# Side-chain swaps in a minibinder against the GTPase Der

The target is an EngA-type G domain of Der from Legionella pneumophila, a GTPase involved in bacterial ribosome assembly.

Target sequence: IKIAFAGRPNVGKSTLINRILGEERVVVYDMPGTTRDSISIPFTREDKQYVLIDTAGVRRKSRIDEKIEKFSVIKTLQAIKEAHVCLLLLDANEGITDQDMNLLGFIIESGKALVIAVNKWDGLEEDHKEKIKSELSRRLHFANFAKIRFISALHGSGVGGLFKDINEAYHSAI

The site is mostly helical. It combines the nonpolar target residues Val73, Ile74, Leu77, Ile80, Leu103 and Phe106 with polar and charged ones such as Gln78, Lys81 and Glu109. The binder has 83 residues and faces this surface with its second and third helices.

Starting binder: PSVEEVRQMAIRASREALKVLRRGEKLSFDQLVDLLDFLDYFSGRGDKKVMEIVAKFEEAVYNNGIDVALLRDTVREFLEHLQ

Predicted complex (target, then binder):
């Protein structure tokens, strides 16, 4: 299963990828034919094979700041085209932005399977969590087929459940 | 494929996209990604004019949602550069 990550800069994409690849149940292996222009990471988790598409930013942890935030829409759309499942990351601290809705629109138009992950969920005040859930219900009504999962890539909360969601979305799309 | 073959493919894709954009319609996902692949190809080979066009393309598609008029003008600029 090929997985693309989509999201605004600083939504926690690199943190999530590193968390996934650091799990004991994950076995990363080299895949012949990987090009220098696209870094894909094949791995096995719980006896299933996955590929993370376009992970060039995973190895550049030093100096992760606002200068890295300028994410190329070109690379995002290219990753969506290659993927089987697109994971749209949202930042719970910032809520749902117009850029998030734009990325969602691209994924829907691509016809790829969709999973939505709301990152940075741990540590939020309860009324803030309720505001985010309300906003999700209002703004994502037209995408109600997509599973929404609340996670913390930094702490690992909900990350294991994403693979259940990914597998369900993949099998629903084939 | 040679650089010239890629250029001819980019010209054809740009002309087809302009037909859609001139009607005020948005591009299909495949048309959009094909144009982005061509922009990436030429900018990656050091074409500075294409690098400027990439920035306008990203503005038309990402920063403001889909701005069909800006996208049309940007694709026209790309086509004129390729010819």
């Amino acid at each position: 299963i090929k997985i693309a990550f989509a999201g605004r800069p600083n939504v926690g994409k690199s943190t999530l990828i590193n968390r996934i690849l650091g799990e004991e149940r994950v076995v990363v292996y080299d895949m012949p034919g990987t090009t220098r222009d696209s870094i894909s990471i094949p791995f096995t988790r719980e006896d299933k094979q996955y590929v993370l598409i376009d992970t060039a930013g995973v190895r550049r942890k030093s100096r992760i700041d606002e200068k890295i935030e300028k994410f190329s829409v070109i690379k995002t759309l290219q990753a969506i085209k290659e993927a089987h499942v697109c994971l749209l990351l949202l930042d719970a601290n910032e809520g749902i932005t117009d850029q998030d809705m734009n990325l969602l629109g691209f994924i829907i138009e691509s016809g790829k399977a969709l999973v939505i992950a709301v990152n940075k969920w741990d540590g939020l005040e309860e009324d803030h969590k309720e505001k985010i859930k309300s906003e999700l219900s209002r703004r994502l009504h037209f995408a109600n087929f997509a599973k929404i999962r609340f996670i913390s890539a930094l702490h690992g909360s909900g990350v294991g459940g994403l693979f259940k969601d990914i597998n369900e979305a993949y099998h629903s799309a084939i | 494929p040679s650089v010239e073959e890629v250029r001819q493919m980019a010209i054809r894709a740009s002309r087809e996209a302009l037909k859609v954009l001139r009607r005020g319609e948005k591009l299909s996902f495949d048309q959009l990604v094909d144009l982005l692949d061509f922009l990436d190809y030429f900018s990656g080979r050091g074409d500075k004019k294409v690098m400027e066009i990439v920035a306008k393309f990203e503005e038309a598609v990402y920063n403001n949602g889909i701005d069909v008029a800006l996208l049309r003008d940007t694709v026209r600029e790309f086509l004129e550069h390729l010819q």

All structures and outcomes here come from a predictive model, not from measurement, and real binding may differ. Each step is compared with the parent sequence, meaning the best design so far. Swapped residues always belong to the binder.

## Step 1: alanine in place of Val61

Val61, in helix 3, rests against the target's Phe106. What happens when it becomes alanine?

Predicted affinity falls, and valine stays. The model cannot place this variant reliably, but alanine may be too short to cover the aromatic ring.

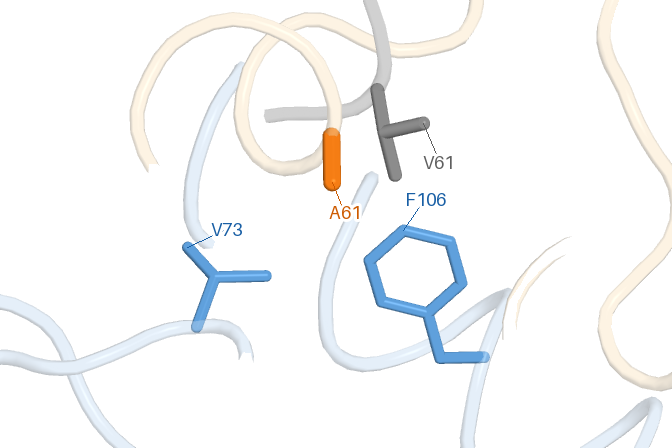
Alanine (new, orange) in place of Val61 (old, gray), with target residues Val73 and Phe106 (blue). Dashes in these pictures mark polar contacts in a single prediction; the description keeps to bonds found in a majority of the models.

## Step 2: isoleucine in place of Val54

Val54, also in helix 3, meets the target's Ile74. How does the slightly larger isoleucine compare?

Predicted affinity is about the same, so the parent sequence stands. Isoleucine only grazes Ile74, and the salt bridge to the target's Lys81 passes from binder Asp34 to Asp30. The extra carbon apparently adds no useful packing.

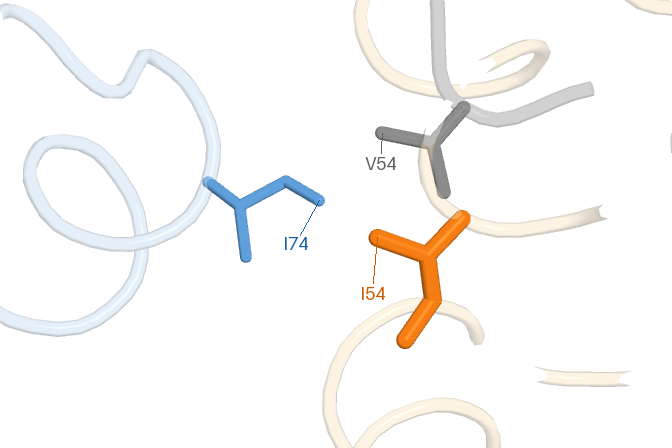
Isoleucine in place of Val54, with target Ile74.

## Step 3: histidine in place of Leu32

Leu32, in helix 2, lies against the target's Leu77 and Phe106. What does histidine do here?

It probably underperforms in silico and is not kept. No dependable structure emerges, though a polar ring would plausibly suit these greasy neighbors less well than leucine.

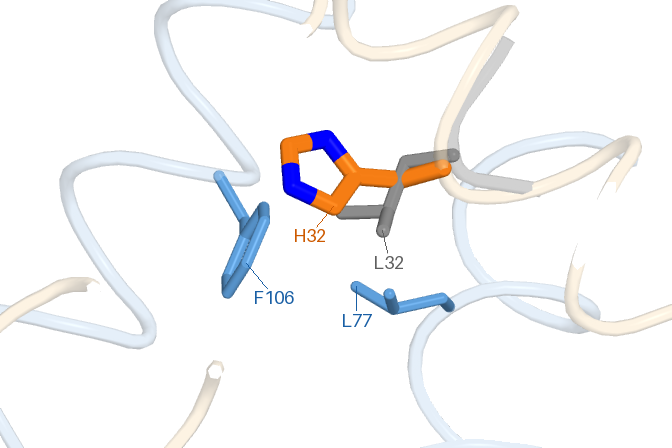
Histidine in place of Leu32, with target Leu77 and Phe106.

## Step 4: tryptophan, phenylalanine and asparagine in place of Leu36, Asp40 and Tyr62

In helix 2, Leu36 contacts target Ile74 and Leu77, while Asp40 brushes target Gln78. Tyr62, in helix 3, touches target Val73, Gln99 and Leu103 and has a backbone hydrogen bond to Asn102. How do the three swaps fare together?

The calculation disfavors them, and none is retained. The binding arrangement is uncertain. Crowding along helix 2 or lost packing at position 62 could contribute, but the effects cannot be separated.

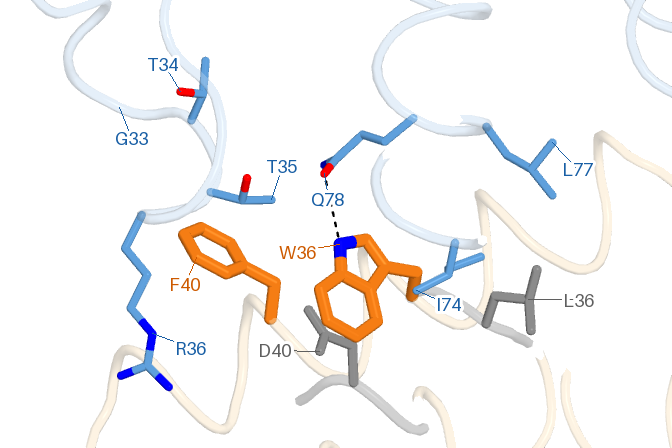
Tryptophan and phenylalanine in place of Leu36 and Asp40, with target residues including Arg36, Ile74, Leu77 and Gln78.

## Step 5: phenylalanine in place of Tyr62

This swap removes the hydroxyl from the ring lying on target Val73, Gln99 and Leu103. What follows?

Predicted affinity hardly moves, and tyrosine remains. Phenylalanine retains only the Val73 contact, while binder Asn63 takes over the backbone hydrogen bond to target Asn102. The hydroxyl seems dispensable, perhaps because other contacts adjust.

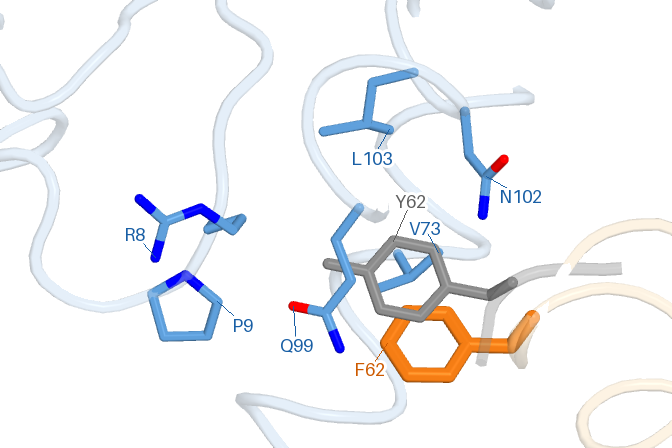
Phenylalanine in place of Tyr62, with target residues including Val73, Gln99, Asn102 and Leu103.

## Step 6: tyrosine in place of Lys26

Lys26 sits in a loop and has no consistent target partner in this parent sequence. What is the effect of tyrosine?

Predicted affinity is lower, so the swap is dropped. The modelled complex is unreliable, and contacts do not explain the result. Losing a positive charge in the vicinity of target Glu109 is one possibility.

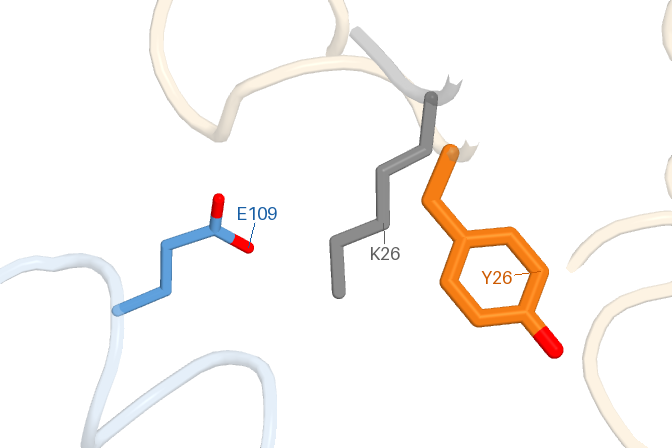
Tyrosine in place of Lys26, with target Glu109.

## Step 7: glutamine, tyrosine and asparagine in place of Asp34, Asp37 and Asp40

Along helix 2, Asp34 forms a salt bridge with target Lys81, Asp37 hydrogen-bonds to target Gln78, and Asp40 just reaches that glutamine. What if all three become neutral?

The variant underperforms in silico and is set aside, with no trustworthy structure. Removing negative charge near Lys81 may matter, as may the bulk of tyrosine.

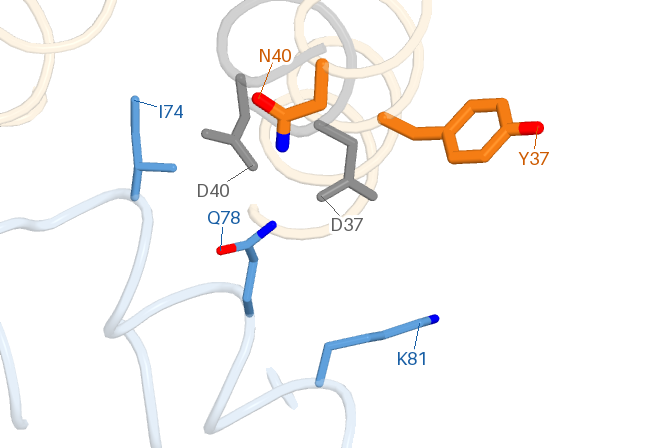
Asparagine and tyrosine in place of Asp40 and Asp37, with target Ile74, Gln78 and Lys81.

## Step 8: tyrosine, aspartate and glutamate in place of Asp37, Glu58 and His81

Asp37 hydrogen-bonds to target Gln78. Glu58, in helix 3, hydrogen-bonds to target Ser72 and leans on Val73, whereas His81, in helix 4, makes no lasting target contact. How does this combination compare?

Predicted affinity falls, leaving the parent sequence unchanged. The new contacts are unclear. Tyr37 appears in both this step and the previous one, which makes it a suspect, but it is not tested alone.

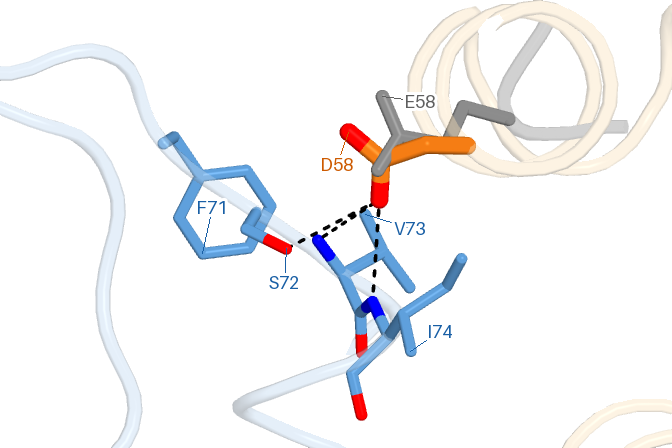
Aspartate in place of Glu58, with target Phe71, Ser72, Val73 and Ile74.

## Step 9: threonine in place of Tyr62

What happens when the ring spanning target Val73, Gln99 and Leu103 gives way to a small, polar side chain?

Predicted affinity is slightly lower, and tyrosine stays. The model settles on no clear arrangement. Given the result with phenylalanine, the modest cost may reflect lost nonpolar surface.

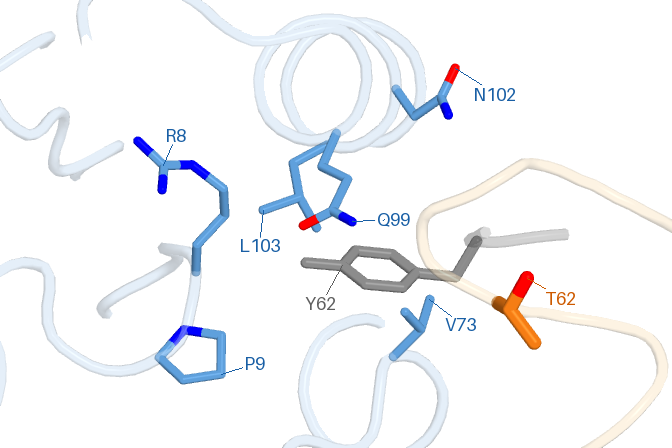
Threonine in place of Tyr62, with target residues including Val73, Gln99, Asn102 and Leu103.

## Step 10: glutamate, phenylalanine and methionine in place of Asp34, Glu58 and Tyr62

Asp34 pairs with target Lys81, Glu58 meets target Ser72 and Val73, and Tyr62 covers the target patch around Val73 and Leu103. What comes of replacing them together?

Predicted affinity stays roughly level, and the swaps are not adopted. The geometry is too uncertain to explain why. Glutamate preserves a charge and methionine some nonpolar bulk, but gains and losses could also cancel.

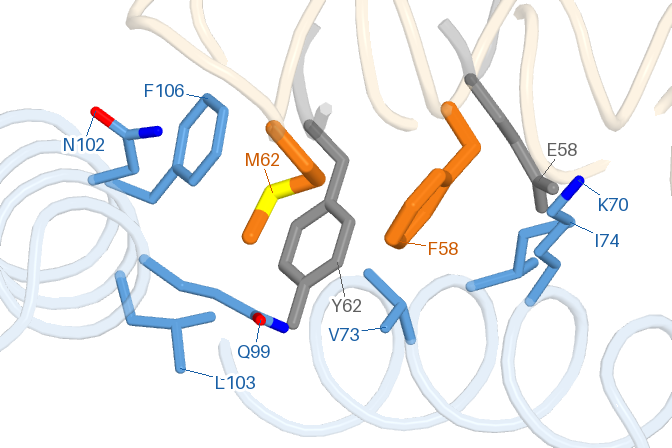
Methionine and phenylalanine in place of Tyr62 and Glu58, with target residues including Val73, Ile74, Gln99 and Leu103.

## Step 11: alanine in place of Ile66

Ile66, in a loop, makes glancing contact with target Asn102 and Phe106. How does alanine fare?

Predicted affinity rises, and Ala66 enters the parent sequence. Alanine packs against Phe106, suggesting that a smaller side chain lets the loop settle closer to the ring.

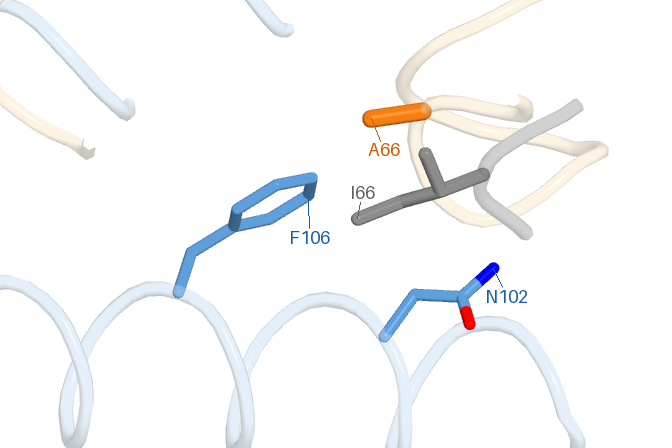
Alanine in place of Ile66, with target Asn102 and Phe106.

## Step 12: serine in place of Asp37

Asp37 hydrogen-bonds to target Gln78. What changes with an uncharged serine?

The two perform about equally in silico, so aspartate remains. Serine also bonds to Gln78, which suggests that a small hydrogen-bonding group serves here with or without a charge.

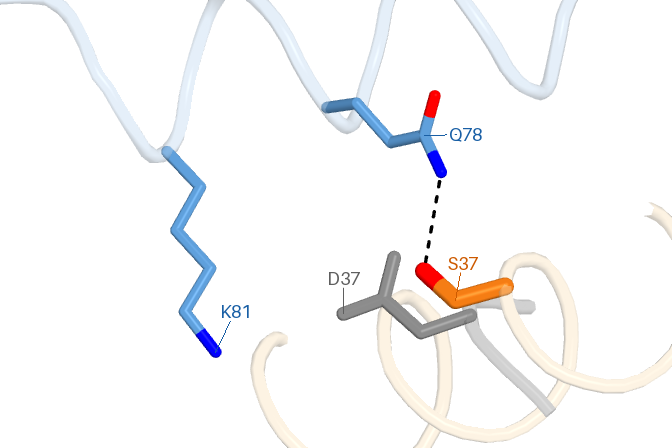
Serine in place of Asp37, with target Gln78 and Lys81.

## Step 13: arginine in place of Lys26

In the current parent sequence, Lys26 forms a salt bridge with target Glu109. How does arginine compare?

It is favored by the calculation and carried forward. The salt bridge persists, and arginine's broad guanidinium group may engage the carboxylate more effectively. A preference for positive charge also fits the earlier tyrosine result.

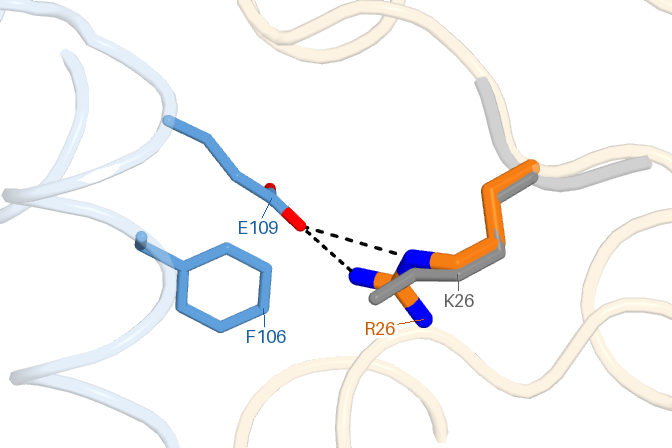
Arginine in place of Lys26, with target Phe106 and Glu109.

## Step 14: histidine in place of Val54

Val54 now only skims target Ile74. What happens with histidine there?

Predicted affinity falls sharply, and valine is retained. No reliable complex is obtained. Since isoleucine is tolerated, histidine's polarity or ring shape may be a poor match beside Ile74.

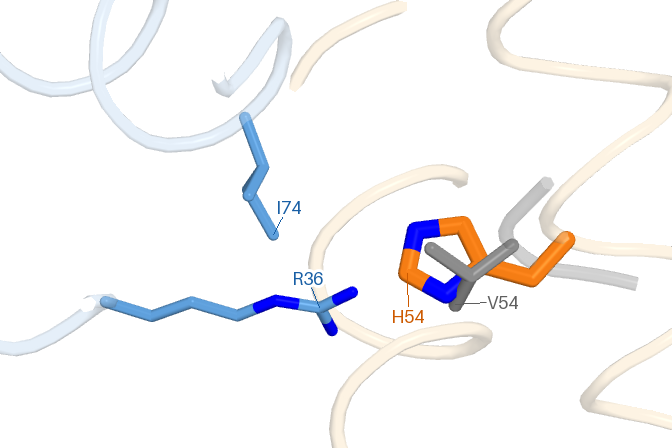
Histidine in place of Val54, with target Arg36 and Ile74.

## Step 15: alanine, lysine and tyrosine in place of Leu36, Gly44 and Phe57

Leu36 touches target Ile74 and Leu77. Neither Gly44 in helix 2 nor Phe57 in helix 3 regularly contacts the target. What do these swaps do together?

The variant outperforms the parent sequence in silico and replaces it. Ala36 still meets Ile74 but not Leu77, and binder Tyr57, Asp40 and Val54 now pack around Ile74 too. Binder Glu58 gains a hydrogen bond to the backbone of target Val73, while Lys44 lies near target Lys75, a potentially repulsive pairing. A closer fit around Ile74 may explain the gain, though no single swap can be credited.

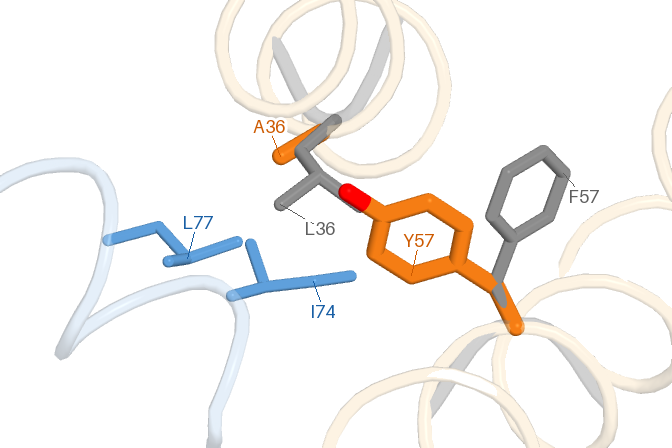
Alanine and tyrosine in place of Leu36 and Phe57, with target Ile74 and Leu77.

## Step 16: valines in place of Arg26 and Phe29, tyrosine in place of Val33

Arg26 pairs with target Glu109. In helix 2, Phe29 lies among target Ile80, Lys81, Phe106, Glu109 and Ser110, and Val33 meets target Leu77 and Lys81. How does this set fare?

Predicted affinity is far lower, and the swaps are discarded. Val26 loses the salt bridge, and Val29 reaches only Phe106 and Glu109. Tyr33 keeps valine's partners and adds Phe106 and a hydrogen bond to Ser110, yet binder Val61 and Ala66 both leave Phe106. The new contacts apparently cannot offset the losses, although each swap's share is unknown.

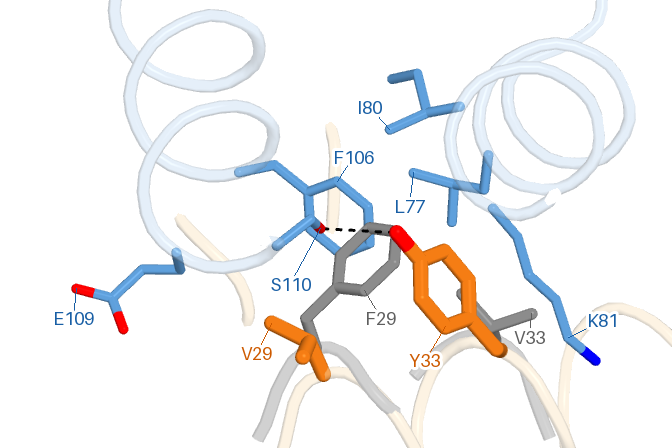
Valine and tyrosine in place of Phe29 and Val33, with target Leu77, Ile80, Lys81, Phe106, Glu109 and Ser110.

## The resulting design and the target's preferences

The best design is that of step 15, carrying Arg26, Ala36, Lys44, Tyr57 and Ala66. Its predicted affinity is far higher than that of the starting binder, and its interface is modelled with confidence.

Final binder: PSVEEVRQMAIRASREALKVLRRGERLSFDQLVDLADFLDYFSKRGDKKVMEIVAKYEEAVYNNGADVALLRDTVREFLEHLQ

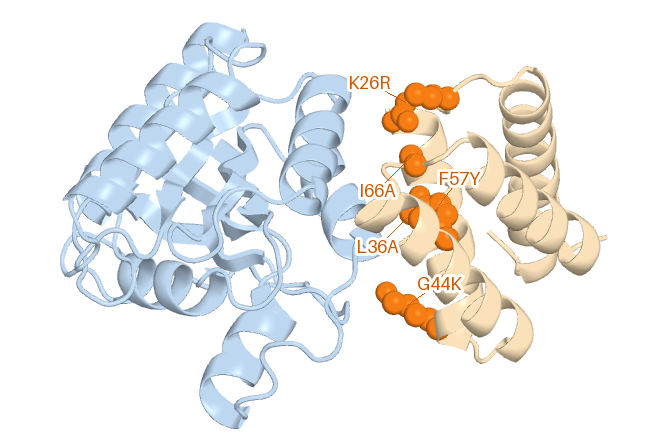
The final complex, with the target pale blue, the binder pale orange and side chains that differ from the start as orange spheres.

The predictions favor close nonpolar packing around the target's Phe106 and Ile74. Binder Phe29, Leu32, Val61 and a small residue at 66 surround Phe106, with Val33 covering target Leu77 nearby. Ile74 is met by an aliphatic side chain at binder position 54 and by Ala36 and Tyr57, which are supported only as a set with Lys44. At binder position 62, either tyrosine or phenylalanine serves.

Among polar contacts, the calculation favors arginine at binder position 26, opposite target Glu109, and accepts aspartate or serine at 37, opposite target Gln78. The final model also pairs binder Asp30 and Asp40 with target Lys81 and Lys75, and bonds binder Glu58 to target Ser72 and the adjoining backbone, though no step isolates these contributions.

The predictions argue against histidine at binder position 54 and probably at 32, alanine at 61, tyrosine at 26 and, mildly, threonine at 62. They also disfavor the tested combinations that add bulky aromatics to helix 2, especially the one that gives up Arg26 and Phe29 as well.